# Side-chain changes in a minibinder against the Hexamita inflata programmed cell death protein-like protein

The target is the programmed cell death protein-like protein from Hexamita inflata.

Target sequence: MFNQGYGQMPGYGMPQMPGQGMPQMGMGMQQPMGMGMGMAQQSMNMAMGMANNMMGGMMGQVDPMAMARFNALDSDHSGTITVQEIQKAYQQFKFSAQSAKLLLQAVSDKTYIDAQTFPVFDQYIMSFYNVFMQCSMGQQTIQAPQVQQAVMMLNFKVQQPTLMALIQKYDSDHRGVEFGEFMSICAYLLITSKLMTKFDQKNSGILTLDMNGLQALGLWFL

Starting binder: SKEIYAEQAKFMIRIFHNVFKELKSVGASKKQINQIKKLYRKFVRLAKKFDDDFDLEEALKLVE

Modelled complex:
Amino acid sequence: MFNQGYGQMPGYGMPQMPGQGMPQMGMGMQQPMGMGMGMAQQSMNMAMGMANNMMGGMMGQVDPMAMARFNALDSDHSGTITVQEIQKAYQQFKFSAQSAKLLLQAVSDKTYIDAQTFPVFDQYIMSFYNVFMQCSMGQQTIQAPQVQQAVMMLNFKVQQPTLMALIQKYDSDHRGVEFGEFMSICAYLLITSKLMTKFDQKNSGILTLDMNGLQALGLWFL
Amino acid sequence: SKEIYAEQAKFMIRIFHNVFKELKSVGASKKQINQIKKLYRKFVRLAKKFDDDFDLEEALKLVE
């Protein structure tokens, strides 16, 4: 059970999704030259994949394979994906309800994901899974050095003390970070990036908050 | 809504800035950098499309 979806996207109902057989989006990594060049190419490829999915969603285009994945998560066929459906799809990977809420809030201004926002959500999940699989080398868990590599590949800006605190928080049995726990770290980093964008309207890179501003920002984490 | 698309476009702009820094730091080819500049400019125009107050000219100057 715990290894059954290893070559497949967890939480989706159709595990054989050969939709990436033709498009080579951002695949310029045939020959990684060195440690720094290889990581830069991975970051570029991930950013290009995210960009293509976001533009597709903004233009109203629907990938049939993404639609199938949407329908698999939308278990009651309401046309929306809720926090509970996200948590249920990934709960066997130790993905908490709080992390599912943060991930949903990172991609949606509503309490649900609809068909228009789903491509962004789907790309994040696919990116988290692909990076985890690369860093784990087929293992069930990754350790702190691999988590640091993984978040850098995903273009997250996080300093090492903060990342170590996140690992300590989400590695529930202290035997390594499982995929759902890694998704929880990523969800936290995503929502903090969204909040930075939302509250740093001058693009200064610094938030200046009074008490009300701090309280309002903190509500996102309840 | 237009607000969430604007936020998504601005998020991708921040991601591309980081990618530019990483590509330049490792001596990436002009072809690779130009490929990313192309996508960056598309997202700058999308940010303006969904947010009338977005400073298009300032964002385009950052990749000249």
């Amino acid at each position: 059970m715990f290894n059954q979806g290893y070559g497949q996207m967890p939480g989706y109902g159709m595990p054989q999704m050969p939709g990436q057989g033709m498009p080579q989006m951002g695949m310029g990594m045939q020959q990684p030259m060195g440690m720094g060049m290889g990581m830069a190419q991975q970051s570029m490829n991930m950013a290009m994949g995210m960009a293509n999915n976001m533009m597709g969603g903004m233009m109203g285009q629907v990938d049939p394979m993404a639609m199938a994945r949407f329908n698999a998560l939308d278990s009651d066929h309401s046309g929306t994906i809720t926090v509970q459906e996200i948590q249920k799809a990934y709960q066997q990977f130790k993905f908490s309800a709080q992390s599912a809420k943060l991930l949903l809030q990172a991609v949606s201004d509503k309490t649900y994901i609809d068909a228009q926002t789903f491509p962004v959500f789907d790309q994040y999940i696919m990116s988290f899974y692909n990076v985890f699989m690369q860093c784990s080398m087929g293992q069930q868990t990754i350790q702190a050095p691999q988590v640091q590599q993984a978040v850098m590949m995903l273009n997250f800006k996080v300093q090492q003390p903060t990342l170590m605190a996140l690992i300590q928080k989400y590695d529930s049995d202290h035997r390594g970070v499982e995929f759902g726990e890694f998704m929880s770290i990523c969800a936290y980093l995503l929502i903090t990036s969204k909040l930075m964008t939302k509250f740093d309207q001058k693009n200064s890179g610094i938030l200046t908050l009074d008490m009300n501003g701090l309280q309002a920002l903190g509500l996102w984490f309840l | 809504s237009k607000e969430i698309y604007a936020e998504q476009a601005k998020f991708m702009i921040r991601i591309f800035h980081n990618v530019f820094k990483e590509l330049k730091s490792v001596g990436a080819s002009k072809k690779q950098i130009n490929q990313i500049k192309k996508l960056y400019r598309k997202f700058v125009r999308l940010a303006k499309k969904f947010d009338d107050d977005f400073d298009l000219e300032e964002a385009l100057k950052l990749v000249e």

Every structure and every effect below was computed from models of the interface; nothing was measured in an experiment.

## Lysine 10 to methionine, with valine 26 to leucine

Both changes sit on the binder's first helix. The model doesn't settle on a placement for the starting design, the first incumbent, so I can't say what either old residue touches.

The double mutant is predicted to lose affinity for the target, so the incumbent stays. The mutant has no settled placement either, and the contacts can't explain the result.

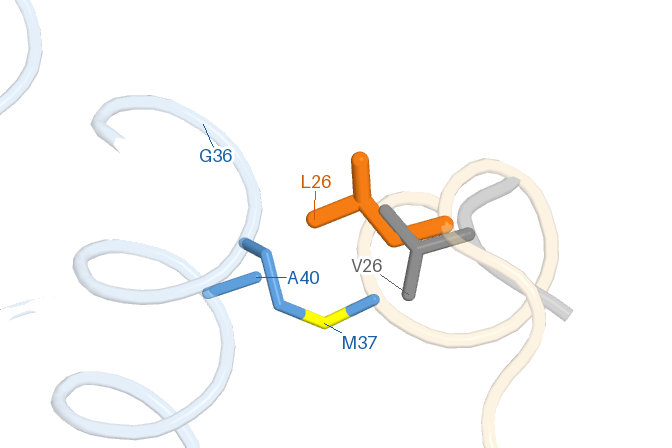
Valine 26 to leucine on the binder, old side chain gray and new one orange, with the target's Gly36, Met37 and Ala40 in blue; the old binder is laid onto the new pose. These views use one predicted model apiece and draw its polar contacts as dashes; the discussion ignores those that don't recur across predictions.

## Glutamine 8 to methionine, with valine 19 to methionine

These are two more first-helix positions. One change swaps a polar side chain for a greasy one, and the other swaps a compact greasy side chain for a longer, flexible one. The incumbent's contacts are still unreadable here.

With both changes in place, the target is expected to be bound worse than by the incumbent, which is kept. No reliable contacts appear, so there is no telling which change does the harm.

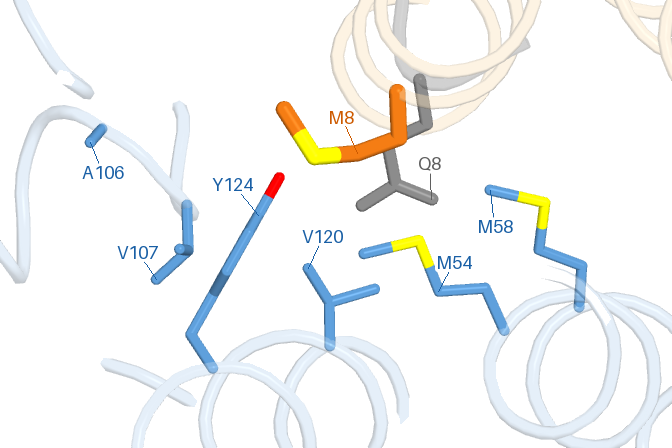
Glutamine 8 to methionine on the binder, with the target's Met54, Met58, Ala106, Val107, Val120 and Tyr124.

## Phenylalanine 16 to tryptophan, with lysine 42 to arginine

Position 16 is on the first helix and 42 on the second. One change enlarges an aromatic ring and the other keeps a positive charge. Neither old residue has a dependable partner on the target.

The pair is predicted to hurt binding, and the incumbent stands. The charge at 42 is conserved, so the bulkier ring may be the problem, but that is only a guess without a trusted pose.

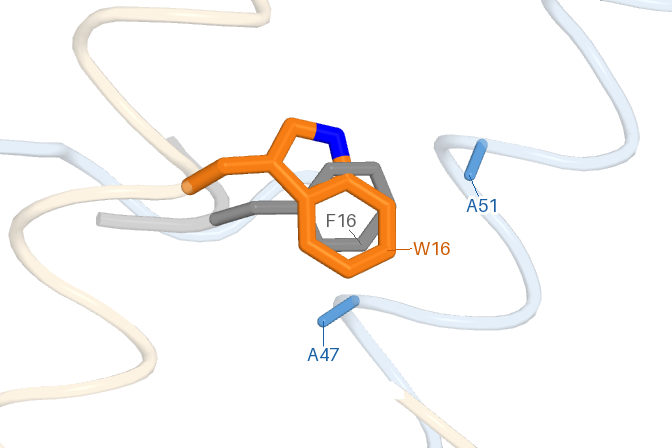
Phenylalanine 16 to tryptophan on the binder, with the target's Ala47 and Ala51; the old binder is laid onto the new pose.

## Leucine 23 to valine

This is a single change on the first helix, trimming one greasy side chain to a smaller one. What leucine 23 touches can't be read from the incumbent's model.

If valine is introduced here, binding to the target is predicted to weaken. The incumbent remains. Lost greasy surface is a plausible reason, though no contacts are there to confirm it.

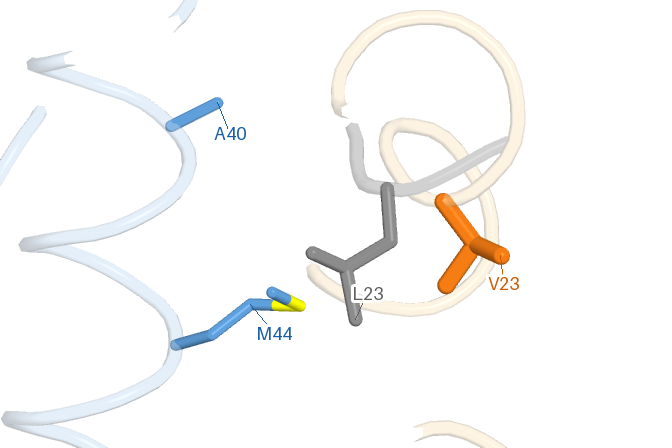
Leucine 23 to valine on the binder, with the target's Ala40 and Met44.

## Lysine 42 to tryptophan

Now position 42 on the second helix changes alone, from a charged, flexible chain to a large aromatic one. The lysine has no assignable contact.

Lysine 42 to tryptophan: a worse binder, by prediction, and it is dropped. The mutant isn't placed reliably, so the model offers no structural reason.

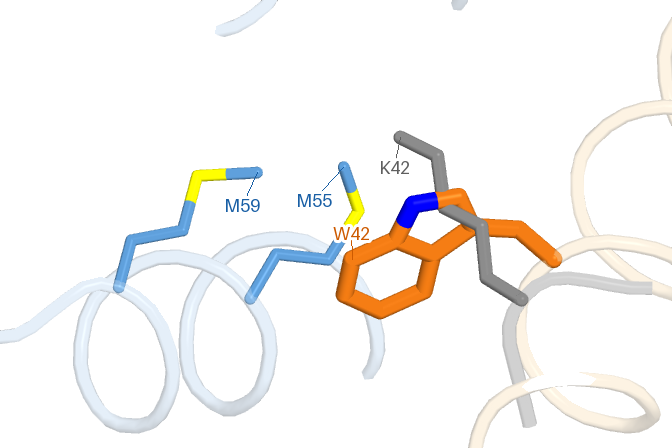
Lysine 42 to tryptophan on the binder, with the target's Met55 and Met59.

## Leucine 23 to serine, with lysine 42 to methionine

Two positions seen before come back with different residues. Position 23 goes from greasy to small and polar, while 42 goes from charged to greasy. The old contacts are as unclear as before.

This mutant is predicted to lose affinity, leaving the incumbent in place. Serine gives up greasy surface, as valine did to a lesser degree, which may contribute. The change at 42 is mixed in, so the blame can't be divided.

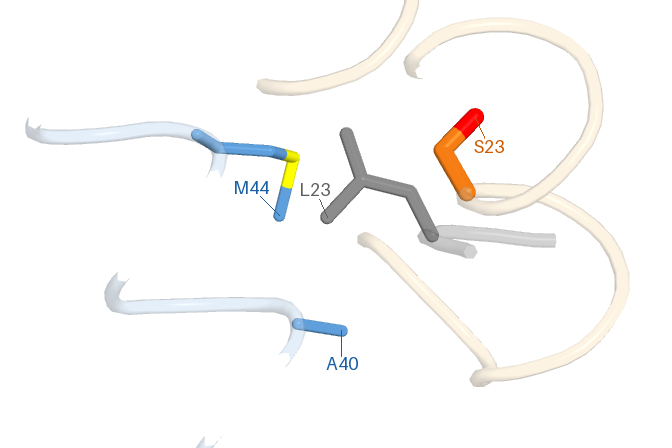
Leucine 23 to serine on the binder, with the target's Ala40 and Met44.

## Valine 19 to tyrosine

This first-helix change replaces a small greasy residue with a large aromatic one carrying a hydroxyl. Again, the incumbent gives no trustworthy contacts for valine 19.

After this change, the target is expected to be bound worse than by the incumbent, which carries on. Tyrosine's size may be hard to accommodate, but the model shows nothing firm enough to check.

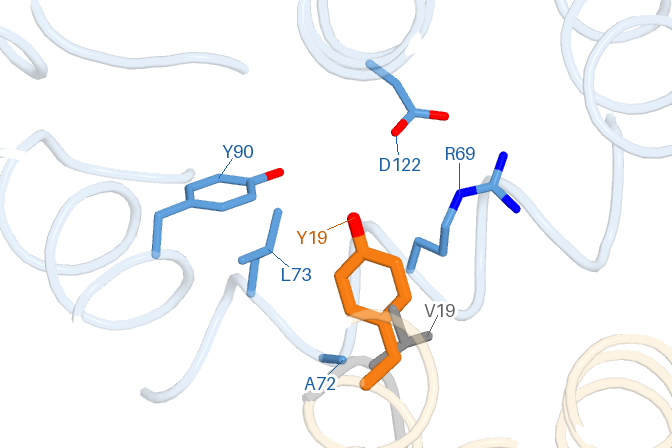
Valine 19 to tyrosine on the binder, with the target's Arg69, Ala72, Leu73, Tyr90 and Asp122; the old binder is laid onto the new pose.

## Leucine 46 to phenylalanine

This is a single change on the second helix, from one greasy side chain to a larger, aromatic one. Leucine 46 has no readable contact.

The change is predicted to help binding, and phenylalanine 46 is carried forward. The model now settles on a placement, with phenylalanine 46 lying against the target's Met55, Met58 and Met59. A likely reason is that the broad ring covers more of this methionine-rich surface than leucine can.

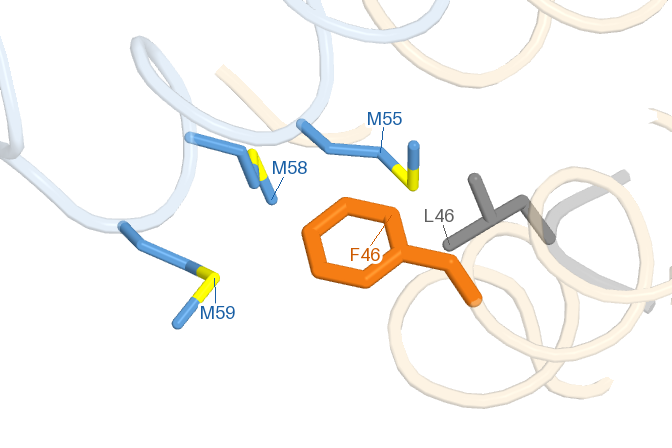
Leucine 46 to phenylalanine on the binder, with the target's Met55, Met58 and Met59.

## Alanine 28 to arginine, with leucine 39 to methionine

Alanine 28 is in the loop between the helices and touches the target's Met37. Leucine 39, on the second helix, rests on Met48.

If both changes are introduced, binding is predicted to weaken, so neither is kept. Yet the arginine keeps Met37 and adds contact and a hydrogen bond with the target's Gln41, and methionine 39 keeps Met48 and adds Ala51. Elsewhere, the binder's leucine 23 loses the target's Ala40. The local contacts don't explain the drop.

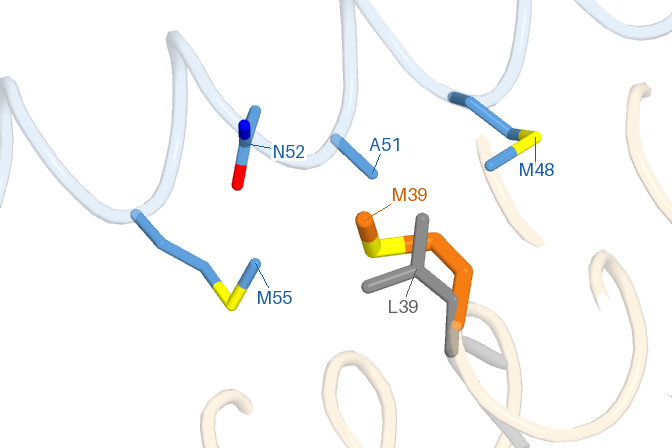
Leucine 39 to methionine on the binder, with the target's Met48, Ala51, Asn52 and Met55.

## Glutamine 8 to arginine

In the incumbent, glutamine 8 touches the target's Met54. Its side chain also hydrogen-bonds to the backbone of Ala106 and Val107 and to Lys194.

Glutamine 8 to arginine: a far worse binder, by prediction. The incumbent holds, and the mutant loses its settled placement altogether. Bringing a positive charge near the target's Lys194 probably causes repulsion where there was a hydrogen bond.

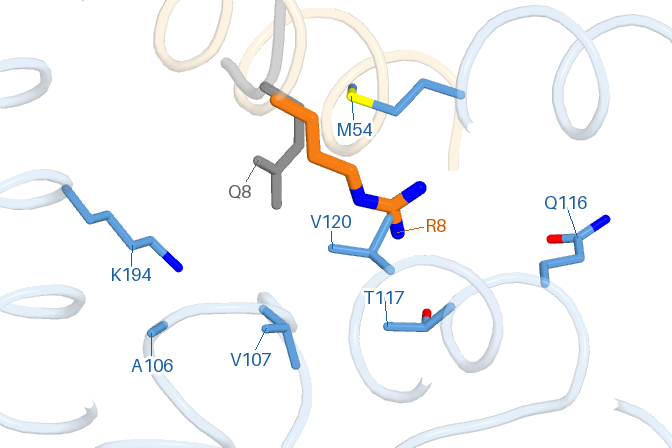
Glutamine 8 to arginine on the binder, with the target's Met54, Ala106, Val107, Gln116, Thr117, Val120 and Lys194.

## Glutamine 8 to leucine, with glutamate 22 to glutamine

Glutamine 8 has the contacts just described. Glutamate 22, also on the first helix, forms a salt bridge with the target's Lys157.

The double mutant is predicted to gain affinity, and both changes are carried forward. Leucine 8 gives up the hydrogen bonds but touches Met54, Val120, Gln123 and Tyr124. Glutamine 22 trades the salt bridge for contact with Ala40 and a hydrogen bond to Ser43. The binder's isoleucine 4 also picks up Thr117 and Val120, while glutamate 7 loses a salt bridge with Lys198. Leucine's greasy contacts may outweigh the lost polar ones, but the two changes aren't separated.

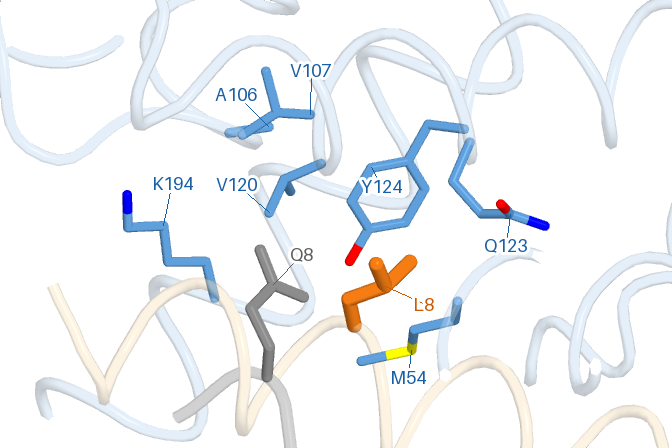
Glutamine 8 to leucine on the binder, with the target's Met54, Ala106, Val107, Val120, Gln123, Tyr124 and Lys194.

## Valine 26 to phenylalanine

Valine 26, near the end of the first helix, only grazes the target's Met33, Gly36 and Ala40.

With phenylalanine here, the target is expected to be bound worse than by the incumbent, so valine stays. The new ring does make firmer contact, with Gly36 and Met37, so the listed contacts don't account for the loss.

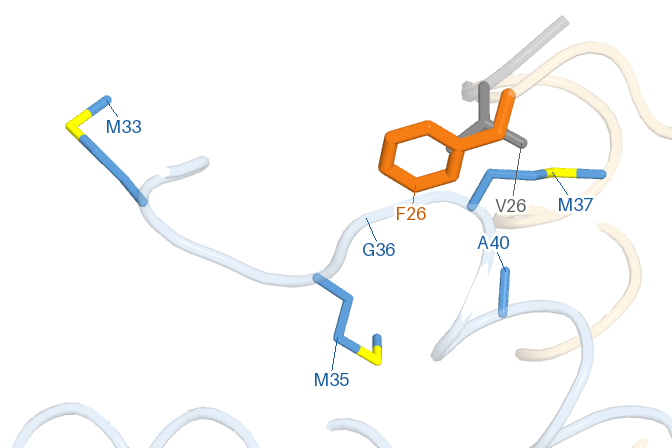
Valine 26 to phenylalanine on the binder, with the target's Met33, Met35, Gly36, Met37 and Ala40.

## Tyrosine 5 to lysine, with phenylalanine 46 to leucine

Tyrosine 5, on the first helix, lies against the target's Met58 and Val120, and its side chain hydrogen-bonds to the backbone of Gln116. Phenylalanine 46 touches Met54, Met55 and Met58; this change returns it to the original leucine.

The pair is predicted to hurt binding badly, and the incumbent is kept. No settled placement survives. A charged lysine is a poor match for greasy Met58 and Val120, and losing the ring at 46 may add to the damage, but the shares are unknown.

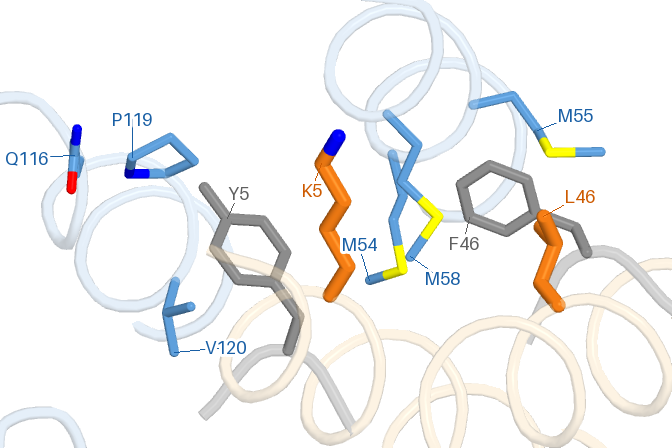
Tyrosine 5 to lysine and phenylalanine 46 to leucine on the binder, with the target's Met54, Met55, Met58, Gln116, Pro119 and Val120.

## Tyrosine 5 to tryptophan, with phenylalanine 16 to isoleucine

Tyrosine 5 has the contacts given above. Phenylalanine 16 rests on the target's Ala47 and Ala51.

If these changes are introduced, binding is predicted to improve by a large margin, and both are carried forward. Tryptophan 5 loses the hydrogen bond to Gln116 but touches Gly57, Met58, Pro119 and Val120. Isoleucine 16 has no lasting contact with the target. The larger aromatic surface at 5 is a likely contributor, though the change at 16 can't be ruled out as another.

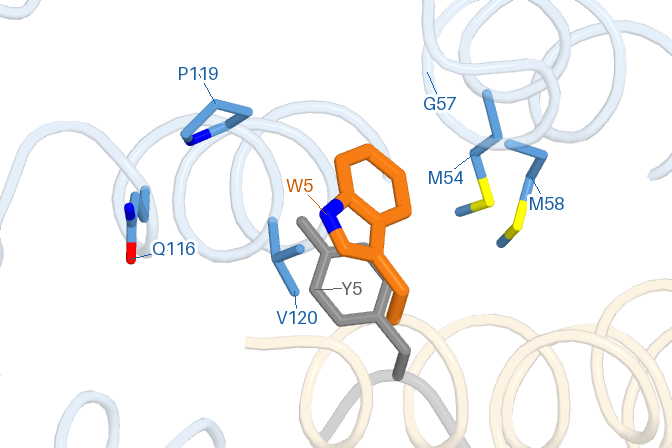
Tyrosine 5 to tryptophan on the binder, with the target's Met54, Gly57, Met58, Gln116, Pro119 and Val120.

## Isoleucine 4 to valine, with tryptophan 5 to valine

Isoleucine 4 touches the target's Thr117 and Val120. Its neighbor, tryptophan 5, covers Gly57, Met58, Pro119 and Val120.

Isoleucine 4 and tryptophan 5 to valine: a far worse binder, by prediction, so the incumbent keeps both residues. The placement is lost. Both changes remove greasy surface, and tryptophan loses much more of it, but they are tested only together.

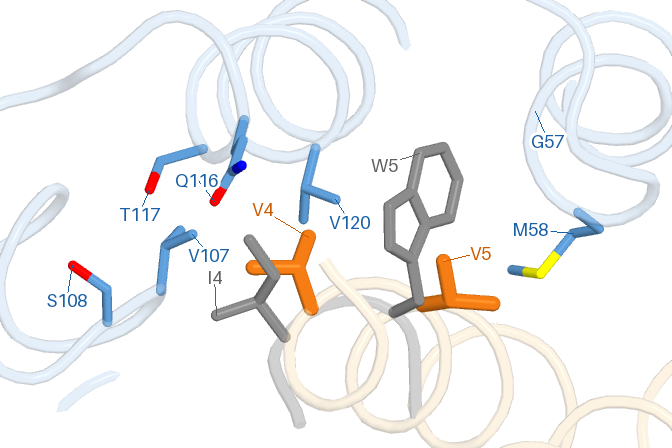
Isoleucine 4 to valine and tryptophan 5 to valine on the binder, with the target's Gly57, Met58, Val107, Ser108, Gln116, Thr117 and Val120; the mutant is laid onto the earlier design's pose.

## Phenylalanine 11 to alanine

Phenylalanine 11, mid-way along the first helix's contact face, touches the target's Tyr124 and Leu190.

This mutant is predicted to lose a great deal of affinity, and phenylalanine 11 stays. Alanine reaches nothing on the target. Isoleucine 4 also loses Thr117 and Val120, and tryptophan 5 loses Pro119. Removing the large ring probably leaves a gap that loosens its neighbors too.

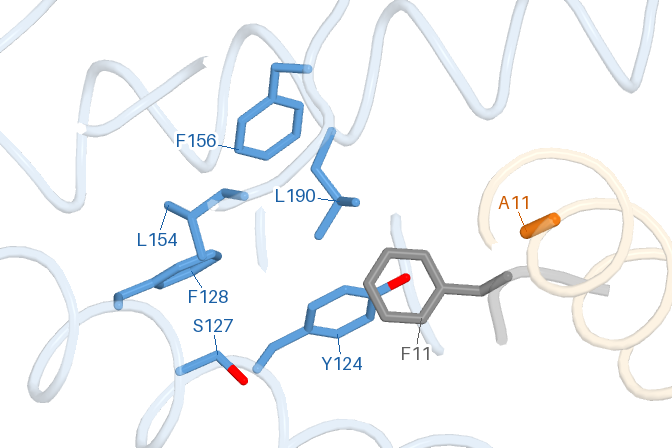
Phenylalanine 11 to alanine on the binder, with the target's Tyr124, Ser127, Phe128, Leu154, Phe156 and Leu190.

## The final design

The overall best carries tryptophan 5, leucine 8, isoleucine 16, glutamine 22 and phenylalanine 46. It is predicted to bind far better than the starting design, with a confidently modelled interface.

Final binder: SKEIWAELAKFMIRIIHNVFKQLKSVGASKKQINQIKKLYRKFVRFAKKFDDDFDLEEALKLVE

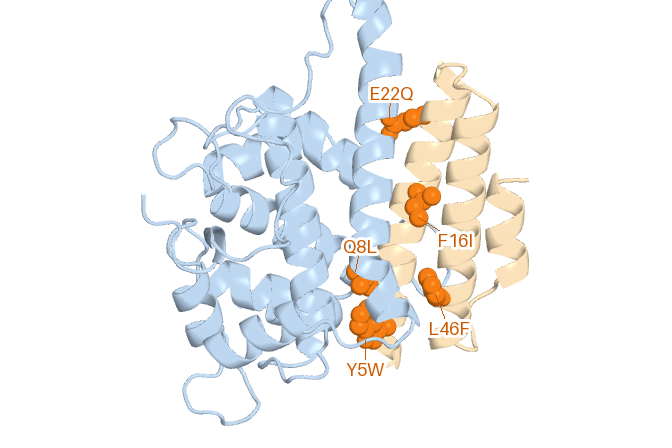
The whole final complex, target pale blue and binder pale orange, with the side chains that differ from the start as orange spheres.

## What this target wants from a binder

The predictions favor broad, greasy side chains against a surface rich in methionine. The clearest evidence is at positions 46 and 11, where single changes favor phenylalanine over leucine and alanine, respectively. Position 5 appears to want a large aromatic, with tryptophan the best seen; lysine and valine fare badly there, though always alongside another change.

Position 8 favors leucine, with a caveat: it arrived with glutamine 22, and methionine at 8 did poorly alongside another change in the starting design. Arginine at 8, tested alone, is strongly disfavored, so avoid adding positive charge near the target's Lys194. The final model also leaves the binder's lysine 21 close to the target's Lys157, an untested spot where like charges may work against binding.

Bigger isn't always better. Valine is favored over phenylalanine at 26 and over tyrosine at 19, and leucine over valine at 23. Lysine 42 is best left alone, since tryptophan there is predicted to hurt. Polar side chains still have a place at the edges: in the final model, glutamine 22 hydrogen-bonds to the target's Ser43, and asparagine 18 and lysine 49 to the backbone of Met152 and Met58.